# Nanobody mutants against a cyanobacterial response regulator

The target was a response regulator from Cyanophyceae containing a CheY-like receiver domain and a GGDEF domain.

Target sequence: MSKILVVEDSQAQRETIINILKSHKFEIATAKNGVEAIAQAKSIQPDVIILDIVMPGMNGYEICRQLRDNPLTSHIRIAICSTKSTKVDRYWGFKQGANAYIIKPFSTKDLVDTVHELLPSQSRNRQKVDPYN

Starting nanobody, numbered sequentially along the chain: EVQLVESGGGLVQPGGSLRLSCAASGFKVIPLFMGWFRQAPGQEREFVALIDVSRGEGDYSDSARGRFTISRDNAKNTVYLQMNSLKPEDTGVYFCAALSRSLSPTLTYKDYWGQGTQVTVSS

Backbone model:
């Protein structure tokens, strides 16, 4: 079963994402801050991290950098999920190591399709995947 | 192997226009974004304009909006920055940048930079 780590400091937004993902049969862990996110990434080895980049104390761009700098977590696929929607916001997100960028507000389909595109267990040829999802 | 080559910089009077070009080569995957950043002496590099390569949509800094237009030539893999109503504050080195999928197994992105072209706006 595919494991998803949801990193979001807002309880309401976290529960929204959890409810969507549970209805699609993903195994879910949560983190409400950067320290938890890094620790959970190492311990549970999620297949995909859903990451809000606007959080108190440590922003999601810094979390991306730390995950990429550590060999234990550098392979984990990361989808940013954020209200920051400009092309330069997305540019910075991808530059810091994100694999996908979901703009809030999002549909259930957008979230679920993004997670499926990032799942490494699908045995998909990466050269056939549209790089602009 | 990836190369970004800027051209079209120069000296221009206030109120004048310049058109910058950035020719891209060596990409194995079409870039997600291409665009322009600039740097004045003693300052940090700042965003000017970006274009979503697949959709052709541009986005601009506040100082560029309304005066500059970013566009792209699909056939030549080249982006342009049309700069109108130039001001002395626009003086600096203009760098082409691109963001493209790396070939790593993680499917992350990498940015690429040109060497820059000088734009000087003075009377």
């Amino acid at each position: 079963m595919s494991k998803i780590l949801v990193v979001e400091d807002s309880q309401a937004q976290r529960e929204t994402i959890i409810n969507i993902l549970k209805s699609h049969k993903f195994e879910i862990a949560t983190a409400k801050n950067g320290v938890e996110a890094i620790a959970q990434a190492k311990s549970i080895q999620p297949d995909v991290i859903i990451l809000d980049i606007v959080m108190p104390g440590m922003n999601g761009y810094e979390i991306c950098r730390q995950l990429r700098d550590n060999p234990l977590t550098s392979h984990i696929r990361i989808a940013i999920c954020s209200t920051k929607s400009t092309k330069v916001d997305r540019y910075w997100g991808f530059k810091q190591g994100a694999n996908a960028y979901i703009i809030k507000p999002f549909s259930t389909k957008d979230l679920v399709d993004t997670v499926h595109e990032l799942l490494p267990s699908q045995s998909r040829n990466r050269q056939k995947v549209d790089p602009y999802n | 192997e990836v190369q970004l080559v800027e051209s079209g910089g120069g000296l221009v009077q206030p109120g004048g226009s310049l058109r910058l070009s950035c020719a891209a080569s060596g990409f194995k995957v079409i870039p997600l974004f291409m665009g322009w950043f600039r740097q004045a002496p003693g300052q940090e590099r700042e965003f000017v304009a970006l274009i979503d390569v697949s959709r052709g949509e541009g986005d601009y800094s506040d100082s560029a909006r309304g005066r500059f237009t970013i566009s792209r030539d699909n056939a030549k893999n080249t982006v342009y920055l049309q700069m109108n109503s130039l001001k002395p504050e626009d003086t600096g080195v203009y760098f082409c940048a691109a963001l493209s999928r790396s070939l790593s197994p993680t499917l992350t992105y990498k940015d690429y930079w040109g060497q820059g072209t000088q734009v000087t706006v003075s009377s």

None of these binders was made or assayed, and all structures and effects on binding are computed predictions.

1. D52E, in the binder's CDR2, greatly improved predicted binding over the starting design. The aspartate had rested against target K87, and the glutamate kept that contact while adding a salt bridge to target R90. One extra methylene probably let the same negative charge reach a second basic residue on this target helix. The mutant became the running best.

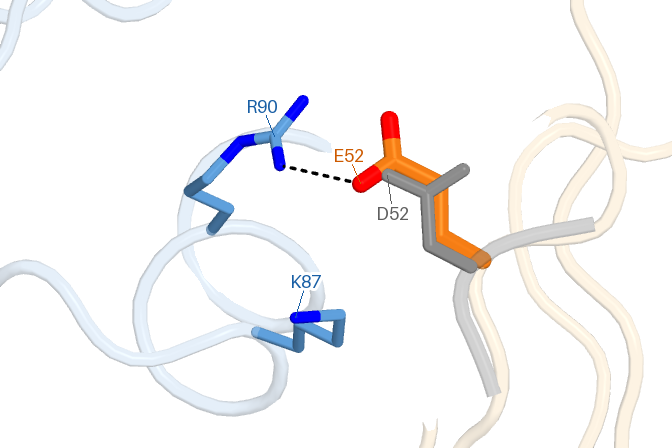
D52E beside target K87 and R90, with the old side chain in gray, the new one in orange and target residues in blue. The close-ups each come from a single predicted structure, whose polar contacts are dashed; a bond that most other predictions lack is treated as absent in the text.

2. With D59Y, also in CDR2, predicted affinity was far lower than for the running best. Binder D59 had lain against target K87 and hydrogen-bonded to its backbone, whereas the tyrosine mutant could not be placed reliably on the target. Losing a short hydrogen-bond acceptor is a plausible cause, and D59 was kept.

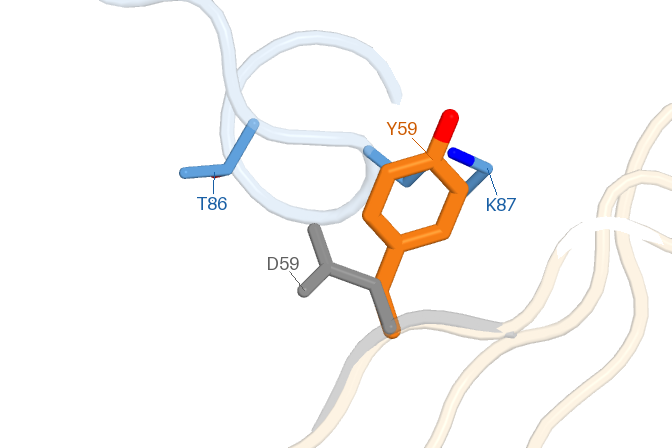
D59Y laid onto the earlier design's pose, with target T86 and K87.

3. The CDR1 mutation L32E reduced predicted binding. The leucine had packed against target F94, while the glutamate formed a salt bridge with target R90 instead. The new ion pair apparently did not repay the lost hydrophobic contact, perhaps because binder E52 already paired with that arginine. Leucine stayed.

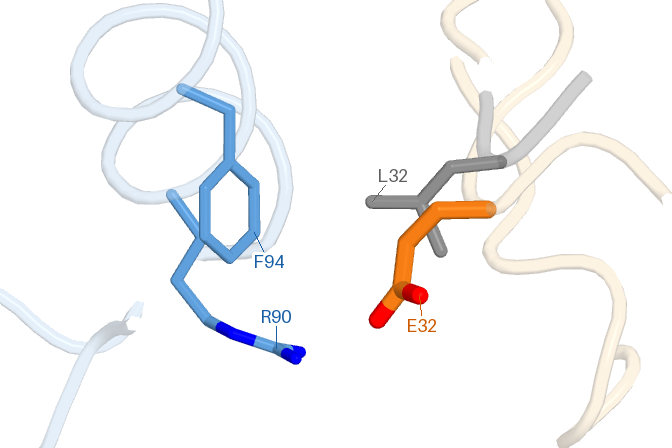
L32E with target R90 and F94.

4. Predicted affinity increased with L107G in CDR3. Both leucine and glycine hydrogen-bonded to target N99 through the binder's backbone, an interaction that needs no side chain. Next door, binder T106 gained a backbone hydrogen bond to target R77, suggesting that glycine's flexibility let the loop settle more favorably. L107G joined D52E in the running best.

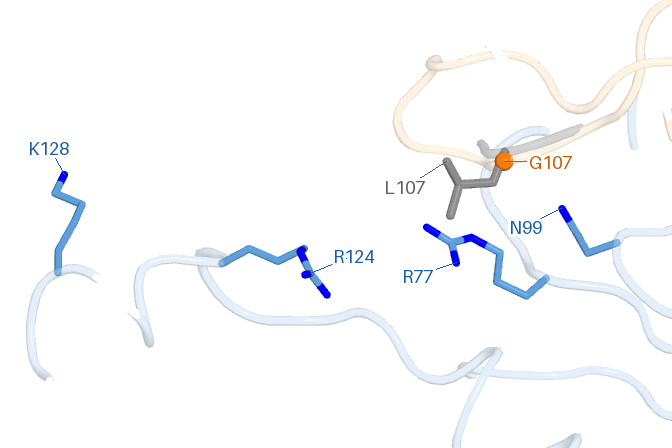
L107G with target R77, N99, R124 and K128.

5. The CDR2 mutant D59T ranked far lower than the running best and was dropped. It gave no dependable bound structure to compare with aspartate's hold on the backbone of target K87. Since a small polar residue fared poorly, as tyrosine had, bulk alone is an unlikely explanation, and the carboxylate itself probably mattered.

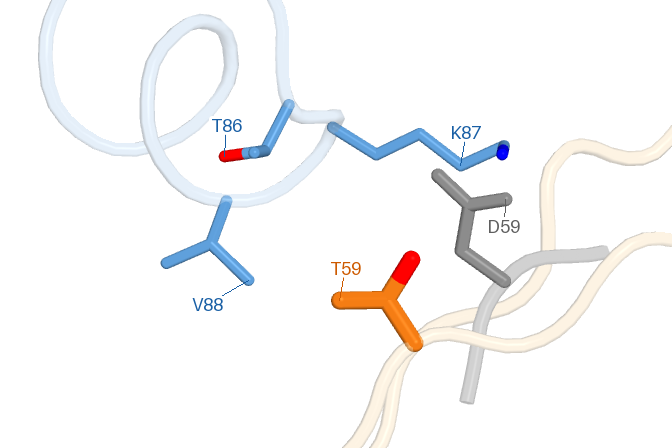
D59T with target T86, K87 and V88.

6. Y109M, in CDR3, sharply decreased predicted affinity and was not kept. Methionine still touched target F94, as tyrosine had, but binder framework residue F37 lost its contact with target W92. A flexible chain may be a poor substitute for a flat ring in supporting the packing around these aromatic residues.

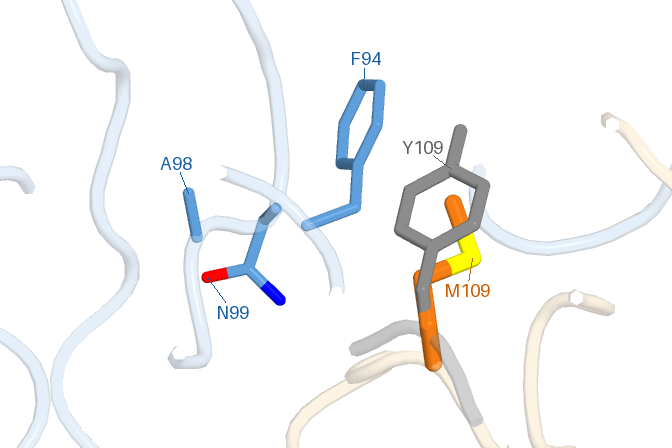
Y109M with target F94, A98 and N99.

7. Predicted binding was reduced by T108Q in CDR3, so threonine remained. Both side chains lay against target R68, and the contacts do not explain the difference. Possibly the compact, branched threonine held the loop's shape better than the longer glutamine.

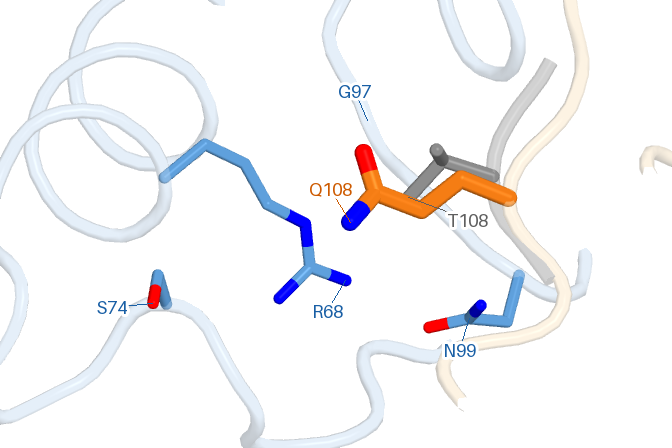
T108Q with target R68, S74, G97 and N99.

8. E52D, which restored the starting residue in CDR2, gave a much lower predicted affinity. The glutamate had touched target K87 and formed a salt bridge with target R90, but with aspartate the binding mode became uncertain. As the charge was the same, the result again pointed to side-chain reach. E52 was retained.

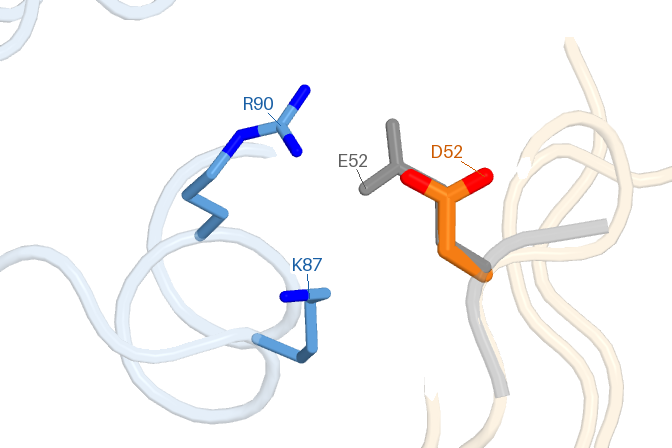
E52D with target K87 and R90.

9. The double mutant E52Y+P105Y, spanning CDR2 and CDR3, ranked far lower and was set aside. In the running best, binder E52 paired with target R90, and the backbone of binder P105 hydrogen-bonded to target R77. No trustworthy complex emerged for the mutant. Removing the charge or the proline's rigidity could each have hurt, and their effects cannot be separated.

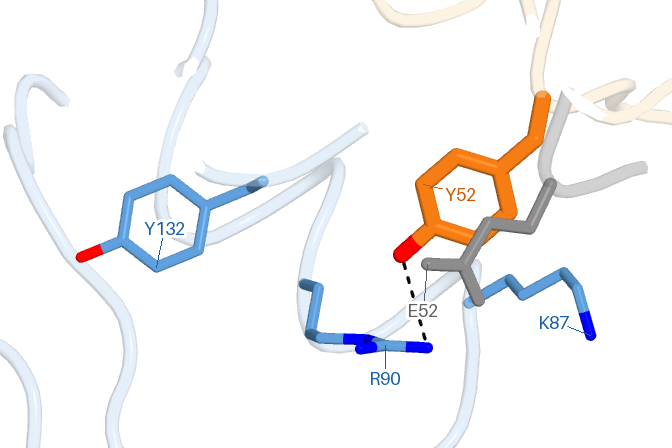
E52Y from the double mutant, with target K87, R90 and Y132.

10. Y109G in CDR3 strongly reduced predicted binding. Glycine removed the ring that had rested on target F94, and the binder's placement was no longer well defined. Together with the methionine result, this suggested a need for an aromatic side chain here. The running best kept its tyrosine.

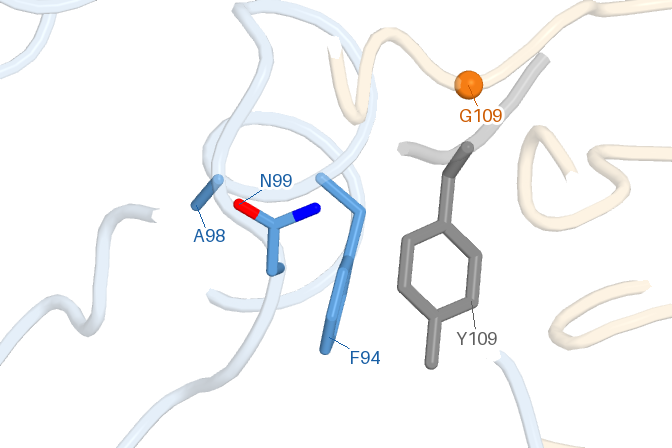
Y109G with target F94, A98 and N99.

11. With R55D+E57S in CDR2, predicted binding improved. Binder E57 had only grazed target K87, whereas serine hydrogen-bonded to it, and binder E52 gained a salt bridge to the same lysine. Binder position 55 made no lasting target contact as either residue, although replacing a positive charge with a negative one may suit a loop facing a basic patch. Neither mutation was tried alone, so neither can take the credit. Both were carried forward.

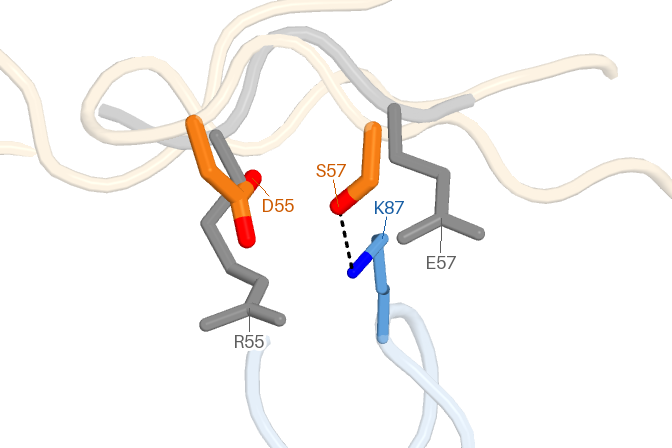
R55D+E57S with target K87.

12. Predicted affinity decreased steeply with L50Y in CDR2. The leucine had nestled among target K87, V88 and Y91, and the mutant yielded no reliable bound arrangement. That space may be too tight for a larger, rigid ring with a polar tip. L50 was left in place.

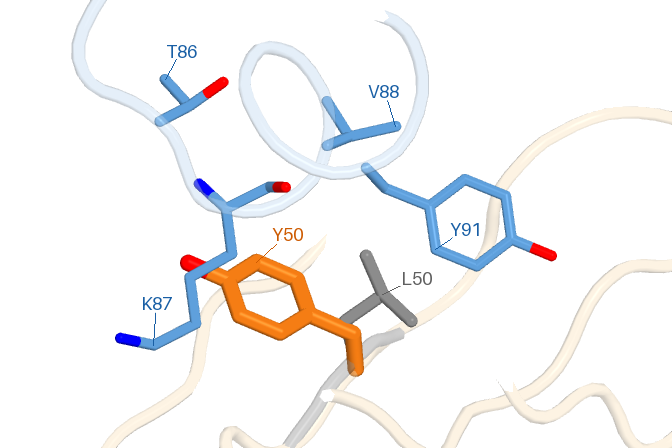
L50Y laid onto the earlier design's pose, with target T86, K87, V88 and Y91.

13. T106N+D111K, both in CDR3, ranked far below the running best and was discarded. The asparagine preserved threonine's contact with target H75 and its backbone hydrogen bonds to target R77 and N99, and added a hydrogen bond to the backbone of target S74. Binder F33 and L99 also gained contacts with target F94 and K95, respectively. At binder position 111, however, a salt bridge to target K95 gave way to two positive charges close together. That repulsion probably outweighed the gains, though neither mutation was isolated.

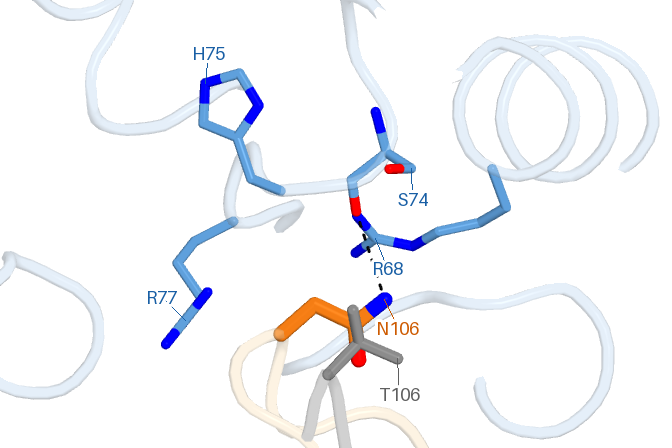
T106N from the double mutant, with target R68, S74, H75 and R77.

14. Y109F in CDR3 left predicted binding essentially unchanged. Phenylalanine packed against target F94 just as tyrosine did. Set beside the methionine and glycine mutants, this implied that the ring mattered and the hydroxyl contributed little. The running best stayed as it was.

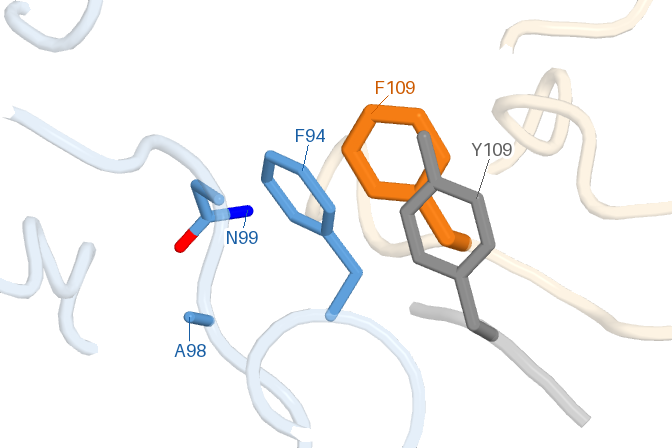
Y109F with target F94, A98 and N99.

15. The CDR2 mutant G58Y ranked about level with the running best and was not adopted. Glycine and tyrosine each made only marginal contact with target K87. The position seemed to have room for a large side chain but little for it to engage.

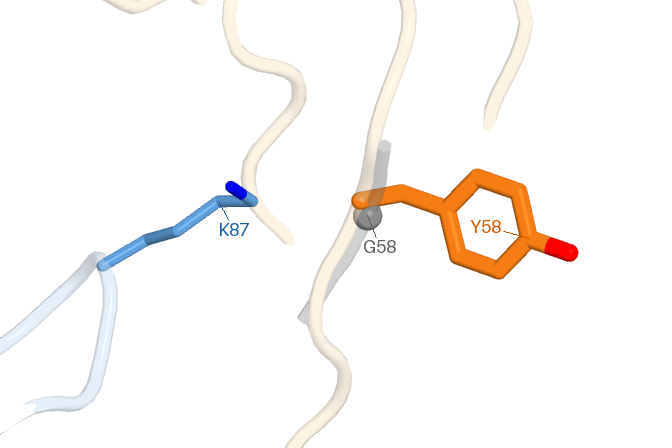
G58Y with target K87.

16. Predicted affinity was about the same with K110T+D111E in CDR3. Neither residue at binder position 110 touched the target consistently. Binder E111 kept the salt bridge to target K95 and added packing and a hydrogen bond with target Y91, while binder L50 lost contact with target V88. These changes may have offset each other, and neither mutation was carried forward.

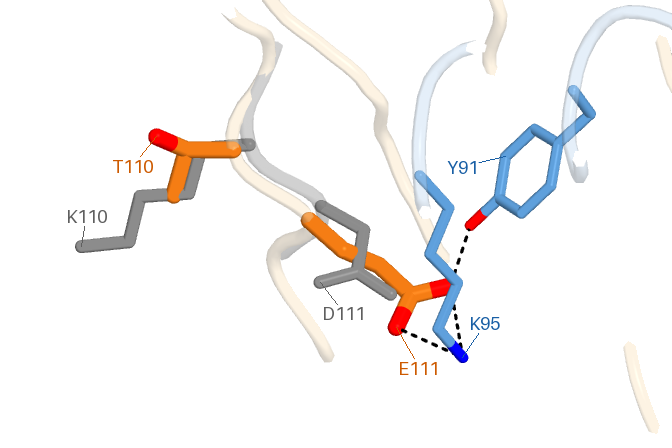
K110T+D111E with target Y91 and K95.

17. L103A in CDR3 made no appreciable difference to predicted binding. The modelled binder shifted on the target, but neither leucine nor alanine held a persistent contact with it, suggesting that this side chain added little to the interface. Leucine was kept.

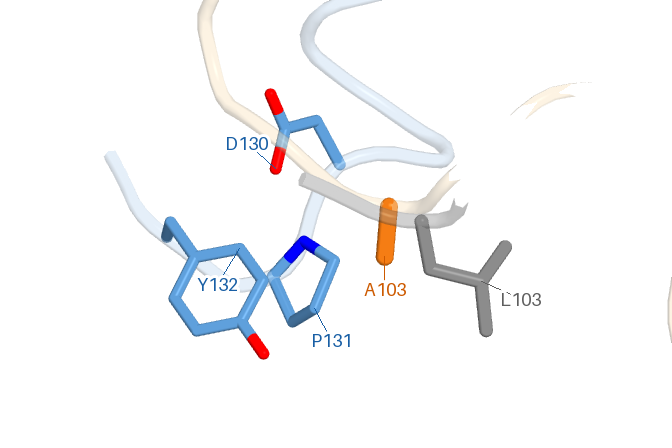
L103A with target D130, P131 and Y132.

The best design overall was D52E+R55D+E57S+L107G. Its predicted affinity was far higher than that of the starting nanobody, and its interface was modelled with confidence.

Final sequence: EVQLVESGGGLVQPGGSLRLSCAASGFKVIPLFMGWFRQAPGQEREFVALIEVSDGSGDYSDSARGRFTISRDNAKNTVYLQMNSLKPEDTGVYFCAALSRSLSPTGTYKDYWGQGTQVTVSS

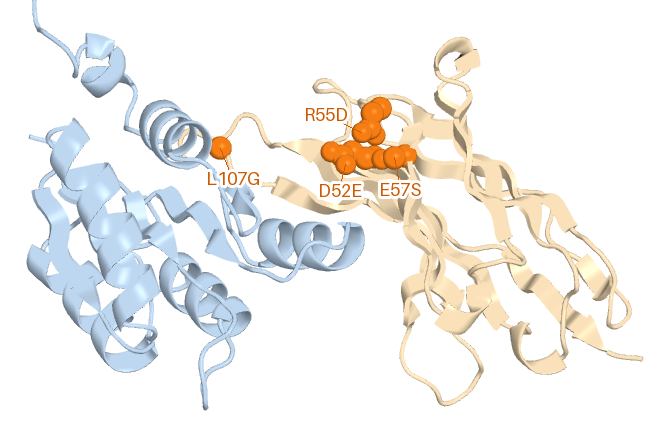
The whole final complex, with the target in pale blue, the binder in pale orange and the side chains that differ from the start as orange spheres.

Against this target, the predictions favor acidic and small polar CDR2 residues facing target K87 and R90. In the binder, that means a glutamate at 52 long enough to pair with both, and an aspartate at 59 to bond with the lysine's backbone. Binder S57 and D55 were favored as a pair.

The hydrophobic surface formed by target V88, Y91, W92 and F94 appears to want closely fitting nonpolar partners. The predictions favor leucine at binder positions 32 and 50 and an aromatic ring, tyrosine or phenylalanine, at 109. Binder F33, F37, F47 and L99 also covered this surface but were never varied.

In CDR3, the favored design used the backbone of binder residues 105 to 107 to hydrogen-bond with target R77 and N99, with glycine preferred over leucine at 107 and threonine over glutamine at 108. Either acidic residue at binder position 111 appears to suit target K95, while binder positions 58, 103 and 110 tolerated the changes tried.

The predictions argue against shortening binder E52, replacing D59, crowding position 50 or removing the ring at 109, and probably against a positive charge opposite target K95. They also warn against trading hydrophobic packing for a salt bridge at binder position 32, since a new contact has to be weighed against the one it displaces.